The target was a DUF3224 domain-containing protein from Arthrobacter.

Target sequence: MSGTGTTTYDGEFEITAWDAEPYSAPGSTGELSRVRAAKVFEGEIRGTSTAELLMAGNDVGAGYVSSEHFVGSVGDRTGSMTVQHWGVAEGADAASSGHIIPGSGTEGLRGISGRAIYSQDPDGQHRLELRVSFPDEIEPLDDGGTAEGPA

Starting minibinder sequence: RRYSLAAAAAAAALISGVFDPRLVRAAVRLEEEEEGVTIYELYQEFRGERERLPPEDRRRAYRENLVEALVATGYPREEAERIVDEYLERLR

Predicted structure:
Amino acid sequence: MSGTGTTTYDGEFEITAWDAEPYSAPGSTGELSRVRAAKVFEGEIRGTSTAELLMAGNDVGAGYVSSEHFVGSVGDRTGSMTVQHWGVAEGADAASSGHIIPGSGTEGLRGISGRAIYSQDPDGQHRLELRVSFPDEIEPLDDGGTAEGPA
Amino acid sequence: RRYSLAAAAAAAALISGVFDPRLVRAAVRLEEEEEGVTIYELYQEFRGERERLPPEDRRRAYRENLVEALVATGYPREEAERIVDEYLERLR
Repeated sequence: MSGTGTTTYDGEFEITAWDAEPYSAPGSTGELSRVRAAKVFEGEIRGTSTAELLMAGNDVGAGYVSSEHFVGSVGDRTGSMTVQHWGVAEGADAASSGHIIPGSGTEGLRGISGRAIYSQDPDGQHRLELRVSFPDEIEPLDDGGTAEGPA
Repeated sequence: RRYSLAAAAAAAALISGVFDPRLVRAAVRLEEEEEGVTIYELYQEFRGERERLPPEDRRRAYRENLVEALVATGYPREEAERIVDEYLERLR
């Protein structure tokens, strides 16, 4: 519950590739597409990503799911990780969620876990907020301090 | 044809973690109407326009281009403005 060990990082991103392939399914009343996208990130989150998306839309609503692989830095830690996220909207109602896949972090990102929140500013700028934890940042203070010194 | 800024703005909205189905449809439809033009090229035009504008003008320009995207795909302007204003109110 408390934010112990949880750190927030913010980044801006731009799309650098968007390869969409529409498809149809029996009985579909809307548009379906597969998208491969690439992004470049700047700010506290720096690097690149590739994403595989499935999108659906019609006159009532739209949704997407995305599996995205990031390579770069989060704060001062460098490595790679996988983020999966989704969104759905109907009129003014919208919901979305994003999570770092446990165990996906490599190198300096090993052990990263947490939430990923994708958003857009009113001027169209895209942003990513990561709310994350690392095993070394979750100290067992409430366990009586039985930990040995560093490493 | 003026797929340009309207479609570019709709393409930018398409990849938002907070997106609107009517803007998504507009981006797809405008891409289909412009043979040989991709969402990526439209998005690059959006970035170019945004960079050339002073910061204080960017929100208004984005709003207008989104409204034009909906109008271009068949919405009455008054309804397009309401839709876009609701969408932008959800952004931070």

All complex structures and effects on binding were computed predictions, not measurements.

## Mutant 1: I15F/F46R

I15F/F46R was computed to be unfavorable relative to the starting design, the initial reference. Binder loop residue I15 had rested against target I15 and W18, and F46 in helix 3 against target G124. The mutant could not be placed reliably on the target, so its contacts offered no explanation.

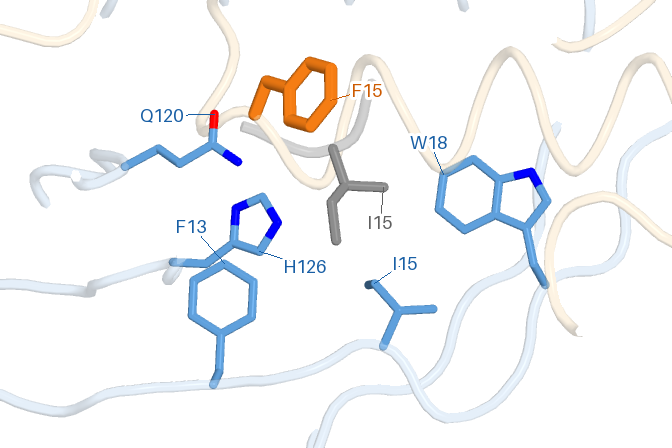
I15F near target I15, W18 and H126, with the old side chain gray, the new one orange and target residues blue. Only one of the repeated predictions is pictured each time, with dashes for its possible hydrogen bonds; the text follows the consensus of the predictions, so the two can differ.

## Mutant 2: V28R/I39P

V28R/I39P left predicted binding essentially unchanged. In helix 2, R28 formed a hydrogen bond to target S33, where valine had made no stable contact. In helix 3, P39 lay against target W18 as isoleucine had. The reference was kept.

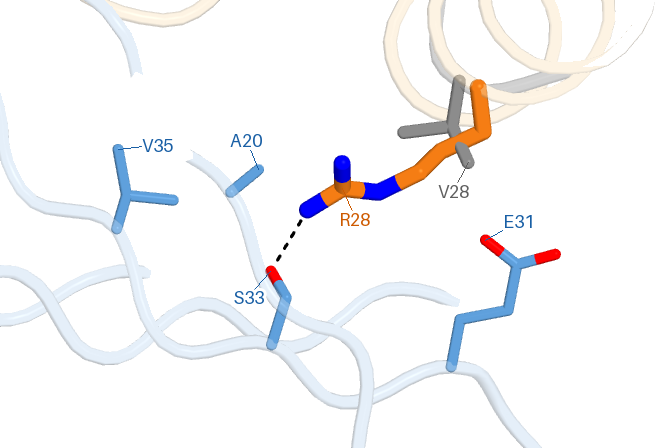
V28R beside target E31, S33 and V35.

## Mutant 3: F19Y/L88M

F19Y/L88M was computed to be neutral and was not adopted. The loop ring at position 19 stayed on target A62 but exchanged G63 and Y64 for M55. In helix 5, M88 contacted target P122, which leucine had only grazed. Smaller contacts came and went elsewhere, perhaps canceling out.

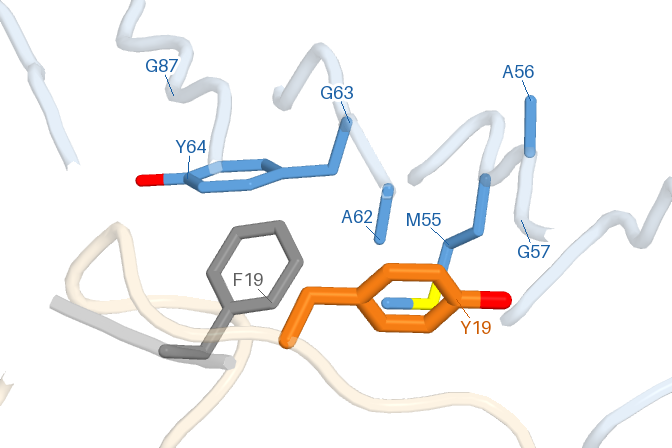
F19Y among target M55, A62, G63 and Y64.

## Mutant 4: I39V/Y40F/Y62F

I39V/Y40F/Y62F gave a predicted gain and became the reference. V39 stayed on target W18. Its neighbor F40 gave up a hydrogen bond to the target T16 backbone but extended its packing from T16 and A17 to I15 and W18. In helix 4, F62 lost the hydrogen bond to target Q120 while still covering P122, D123 and G124. Both hydroxyls thus appeared dispensable, although no single change could be credited.

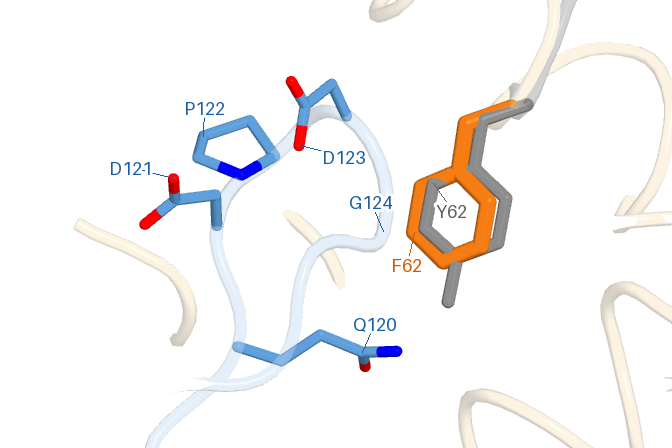
Y62F beside target Q120, P122, D123 and G124.

## Mutant 5: G17E/F46W

G17E/F46W was computed to be favorable and was carried forward. Loop residue G17 had scarcely reached the target, whereas glutamate formed a salt bridge with target K39 and lay against L53 and Y64, despite the like charge of nearby E68. W46 traded packing on target G124 for a hydrogen bond to the D123 backbone, which phenylalanine cannot donate. Binder S16 also replaced Y87 as the hydrogen-bond partner of target Q120. Any of these polar contacts may have contributed.

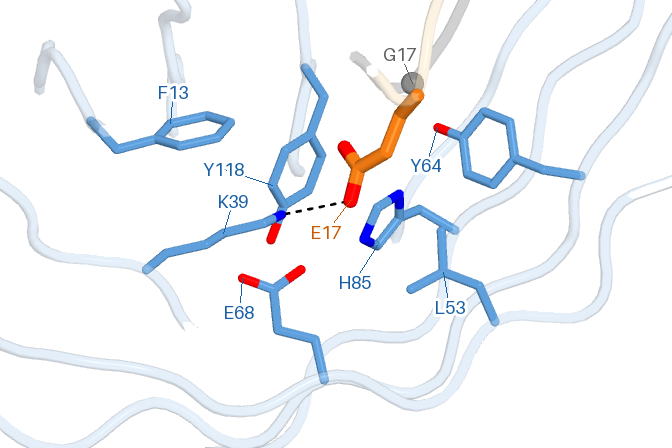
G17E near target K39, L53, Y64 and E68, with the old binder laid onto the new pose.

## Mutant 6: F40L/R47V

A predicted gain followed from F40L/R47V, which became the reference. Both helix 3 side chains shrank: L40 retained only target T16 from the strand that phenylalanine had covered, and V47 touched target E14 without arginine's salt bridge. These reduced contacts did not explain the gain, although binder R50 paired with E14 in the new reference and may have made R47 redundant.

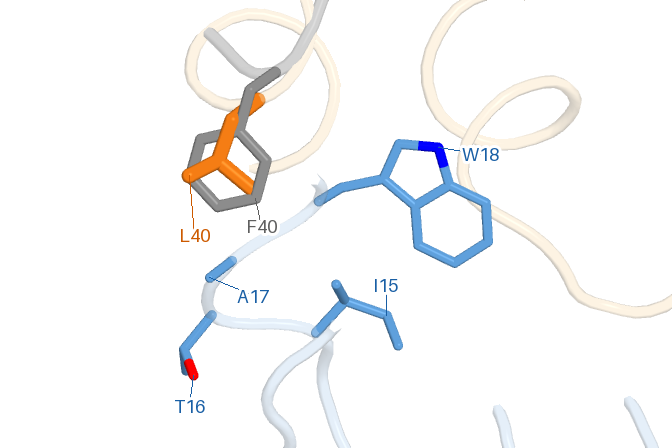
F40L beside target I15, T16, A17 and W18.

## Mutant 7: L14I/E86R/R90H

L14I/E86R/R90H produced a large predicted loss. In helix 1, I14 made firmer contact with target W18, and in helix 5, R86 stayed on target G91. H90 kept arginine's hydrogen bond to the G91 backbone and its contact with A92, but no longer reached A89 or A94. The binder also shifted, and E17 lost its salt bridge to target K39, so the cost may have been spread across the interface.

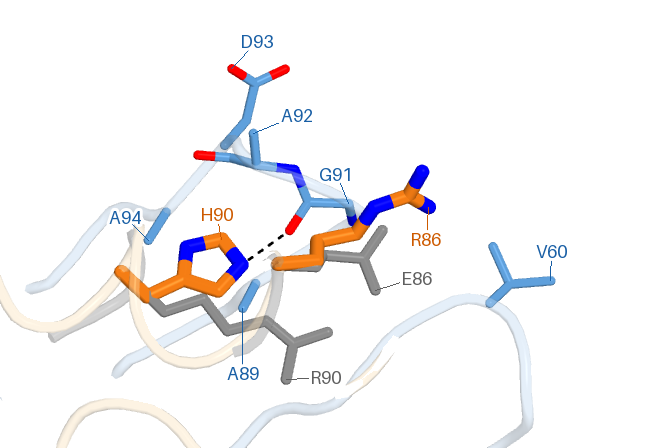
R90H and E86R near target A89, G91, A92 and A94.

## Mutant 8: R25A/R50M/L91I

R25A/R50M/L91I was computed to be strongly unfavorable. R25 in helix 2 had formed salt bridges with target E31 and D59, both lost with alanine. R50 had paired with target E14 and hydrogen-bonded to Q125, whereas methionine only brushed D123. Binder Y43 also lost its hydrogen bond to E14. Since I91 preserved leucine's contacts with target Q120, D121 and P122, removing positive charge from an acidic surface seemed the likelier cause.

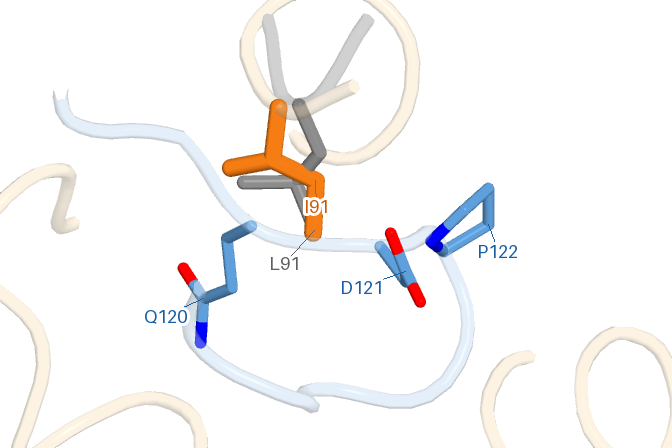
L91I against target Q120, D121 and P122.

## Mutant 9: I15L/F19L

For I15L/F19L, the result was a predicted loss. Binder L15 kept the packing on target I15 and W18 and added a backbone hydrogen bond to H126. L19 held target M55 but lost A62, suggesting that leucine covered this nonpolar patch less well than a flat ring.

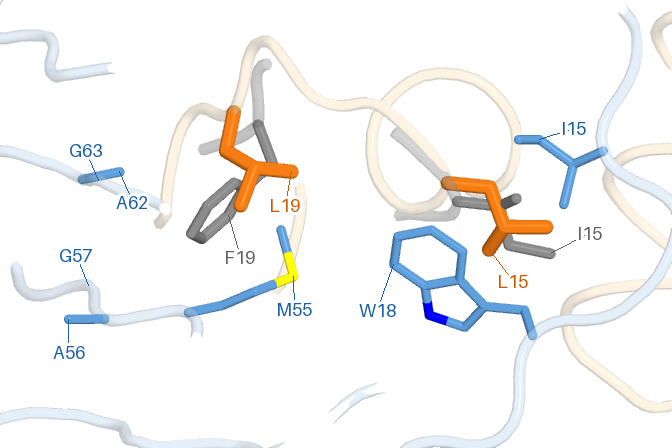
I15L and F19L near target I15, W18, M55 and A62.

## Mutant 10: I15L/V24M

I15L/V24M made no appreciable difference to predicted binding and was not retained. L15 repeated its contacts from mutant 9, while position 24 in helix 2 made no lasting target contact as either residue. Leucine therefore seemed tolerated at position 15, implicating F19L in the preceding loss.

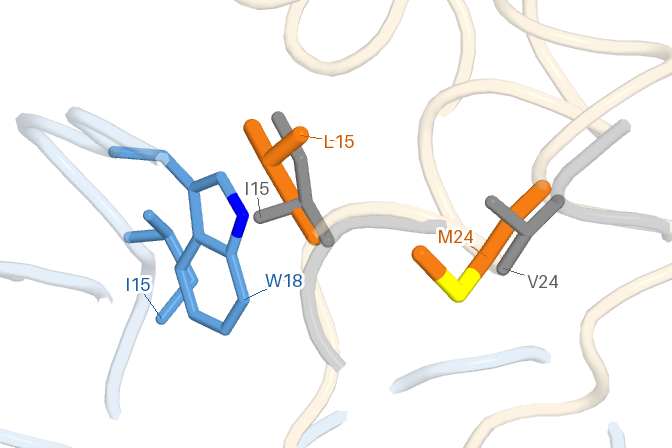
I15L and V24M, shown with target I15 and W18.

## Mutant 11: I15L/E17G/F62Y

I15L/E17G/F62Y incurred a large predicted loss. L15 still lay on target I15 and W18, and Y62 matched phenylalanine's contacts without regaining its bond to Q120. Glycine at position 17, however, abandoned target K39 and L53 and only skimmed Y64. The binder's S16 and R25 also lost their bonds to target Q120 and E31, respectively. Removing the glutamate was the most plausible cause, though it was not isolated.

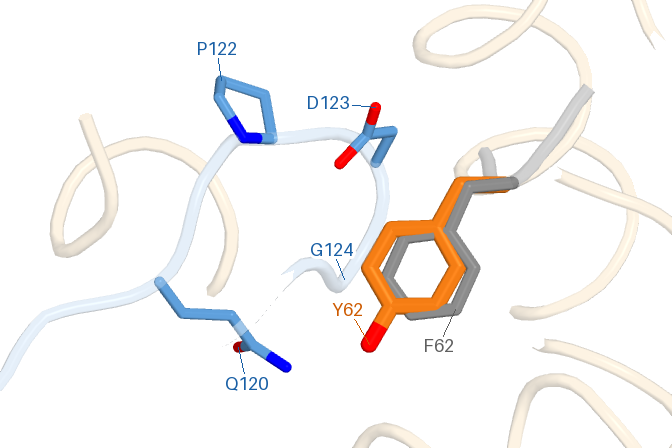
F62Y beside target Q120, P122, D123 and G124.

## Mutant 12: S16Y/W46Y/F62W

S16Y/W46Y/F62W was computed to be markedly unfavorable. Y46 preserved the hydrogen bond to the target D123 backbone, and W62 covered the same residues as phenylalanine. Y16 lay on target W18 instead of bonding to Q120, which binder Y87 took over. Binder F19 lost target M55, and P21 lost G57 and N58, suggesting that the bulky ring at position 16 had disturbed the loop.

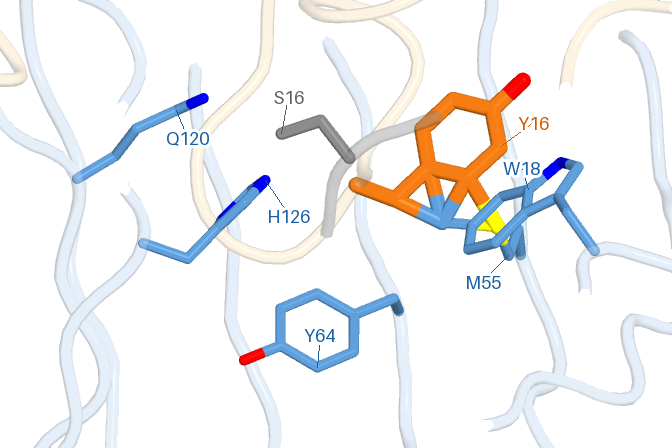
S16Y near target W18, Q120 and H126.

## Mutant 13: F62N/L88N/R90Y

A large predicted loss accompanied F62N/L88N/R90Y. N62 hydrogen-bonded to the target P122 backbone but packed only on D123, while N88 placed a polar amide where leucine had met P122. Y90 kept only target A94, losing the bond to G91, and binder W46 lost its bond to D123. New hydrogen bonds apparently could not compensate for these losses and the reduced nonpolar cover around P122.

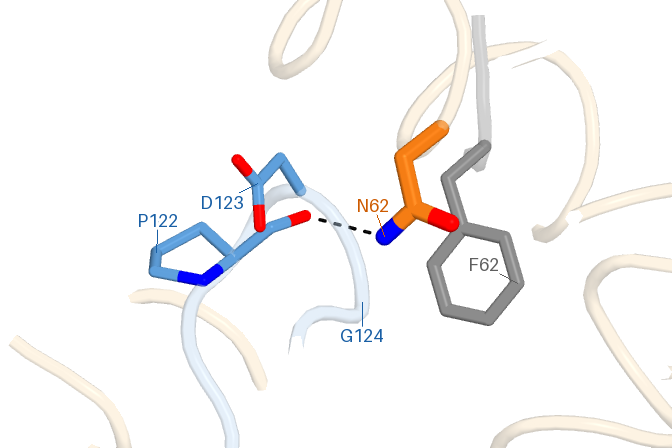
F62N beside target P122, D123 and G124.

## Mutant 14: E17I/P21Y/E89L

E17I/P21Y/E89L was computed to be unfavorable. I17 packed on target Y64 and Y118 but forfeited K39 and L53. In helix 2, Y21 added target E31 to proline's contacts with G57 and N58, while binder R25 lost its salt bridge to E31. L89 stayed on target A92. The added packing probably did not repay the broken charge pairs.

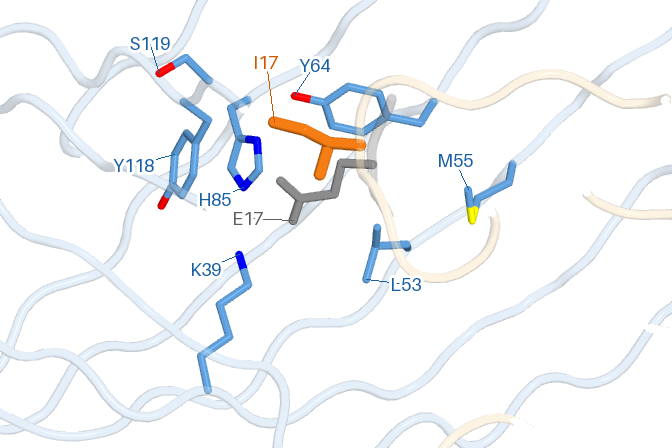
E17I among target K39, L53, Y64 and Y118.

## Mutant 15: F19L/E51K

F19L/E51K resulted in a predicted loss. L19 again kept target M55 without A62. In helix 3, K51 formed a salt bridge with target E14 where glutamate had made no stable contact, but binder Y43 and R50 lost their bonds to E14. The lysine thus seemed merely to displace existing partners, and the result agreed with a preference for a ring at position 19.

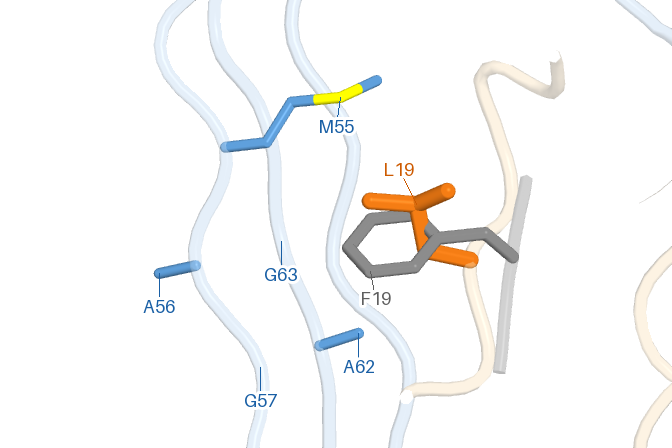
F19L near target M55, A62 and G63.

## Mutant 16: E17I/L40Y

With E17I/L40Y, the predicted loss was large. I17 again exchanged target K39 and L53 for Y118, while Y40 stayed on target T16 and restored the starting hydrogen bond to its backbone. Every mutant that removed E17 had fared poorly, supporting a role for its charge, but the contacts did not explain why this loss exceeded that of mutant 14.

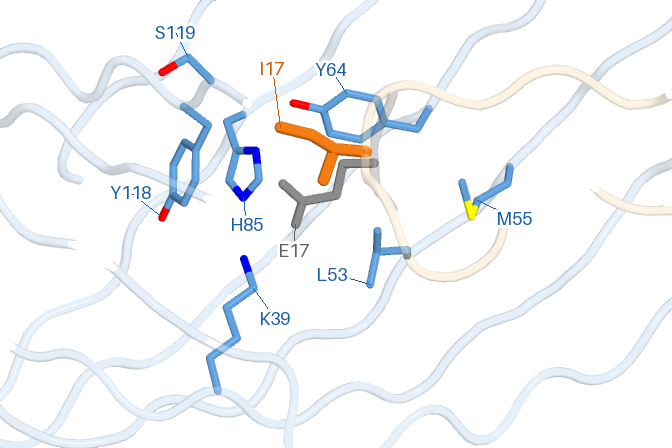
E17I near target K39, L53, Y64 and Y118.

## Final design and target preferences

Mutant 6 was the best design overall. It carried G17E/I39V/Y40L/F46W/R47V/Y62F and showed a large predicted gain over the start, with a confidently modelled interface.

Final sequence: RRYSLAAAAAAAALISEVFDPRLVRAAVRLEEEEEGVTVLELYQEWVGERERLPPEDRRRAFRENLVEALVATGYPREEAERIVDEYLERLR

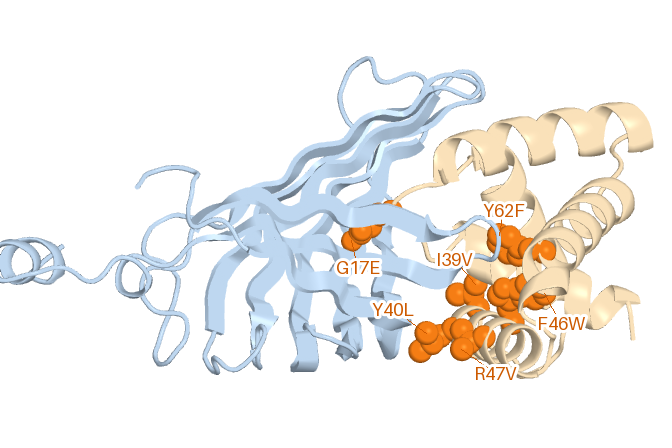
The final complex, with the target pale blue, the binder pale orange and side chains that differ from the start as orange spheres.

Although changes were always tested in combination, the predictions favored complementary charges: binder E17 against target K39, R25 against E31 and D59, and R50 against E14, supported by Y43. In the binder loop, they favored isoleucine or leucine at position 15 against target I15 and W18, a small polar residue at 16 for Q120, and an aromatic ring at 19 over M55 and A62.

Along the target's first strand, the best design used modest aliphatic side chains, L40 and V47. Around target P122 to G124, the predictions favored F62, L88 and L91 for packing and W46 as a backbone hydrogen-bond donor, while R90 spanned target A89 to A94. They argued against removing the paired charges, enlarging S16, replacing R90 with a ring, or trading nonpolar cover on P122 for small polar side chains.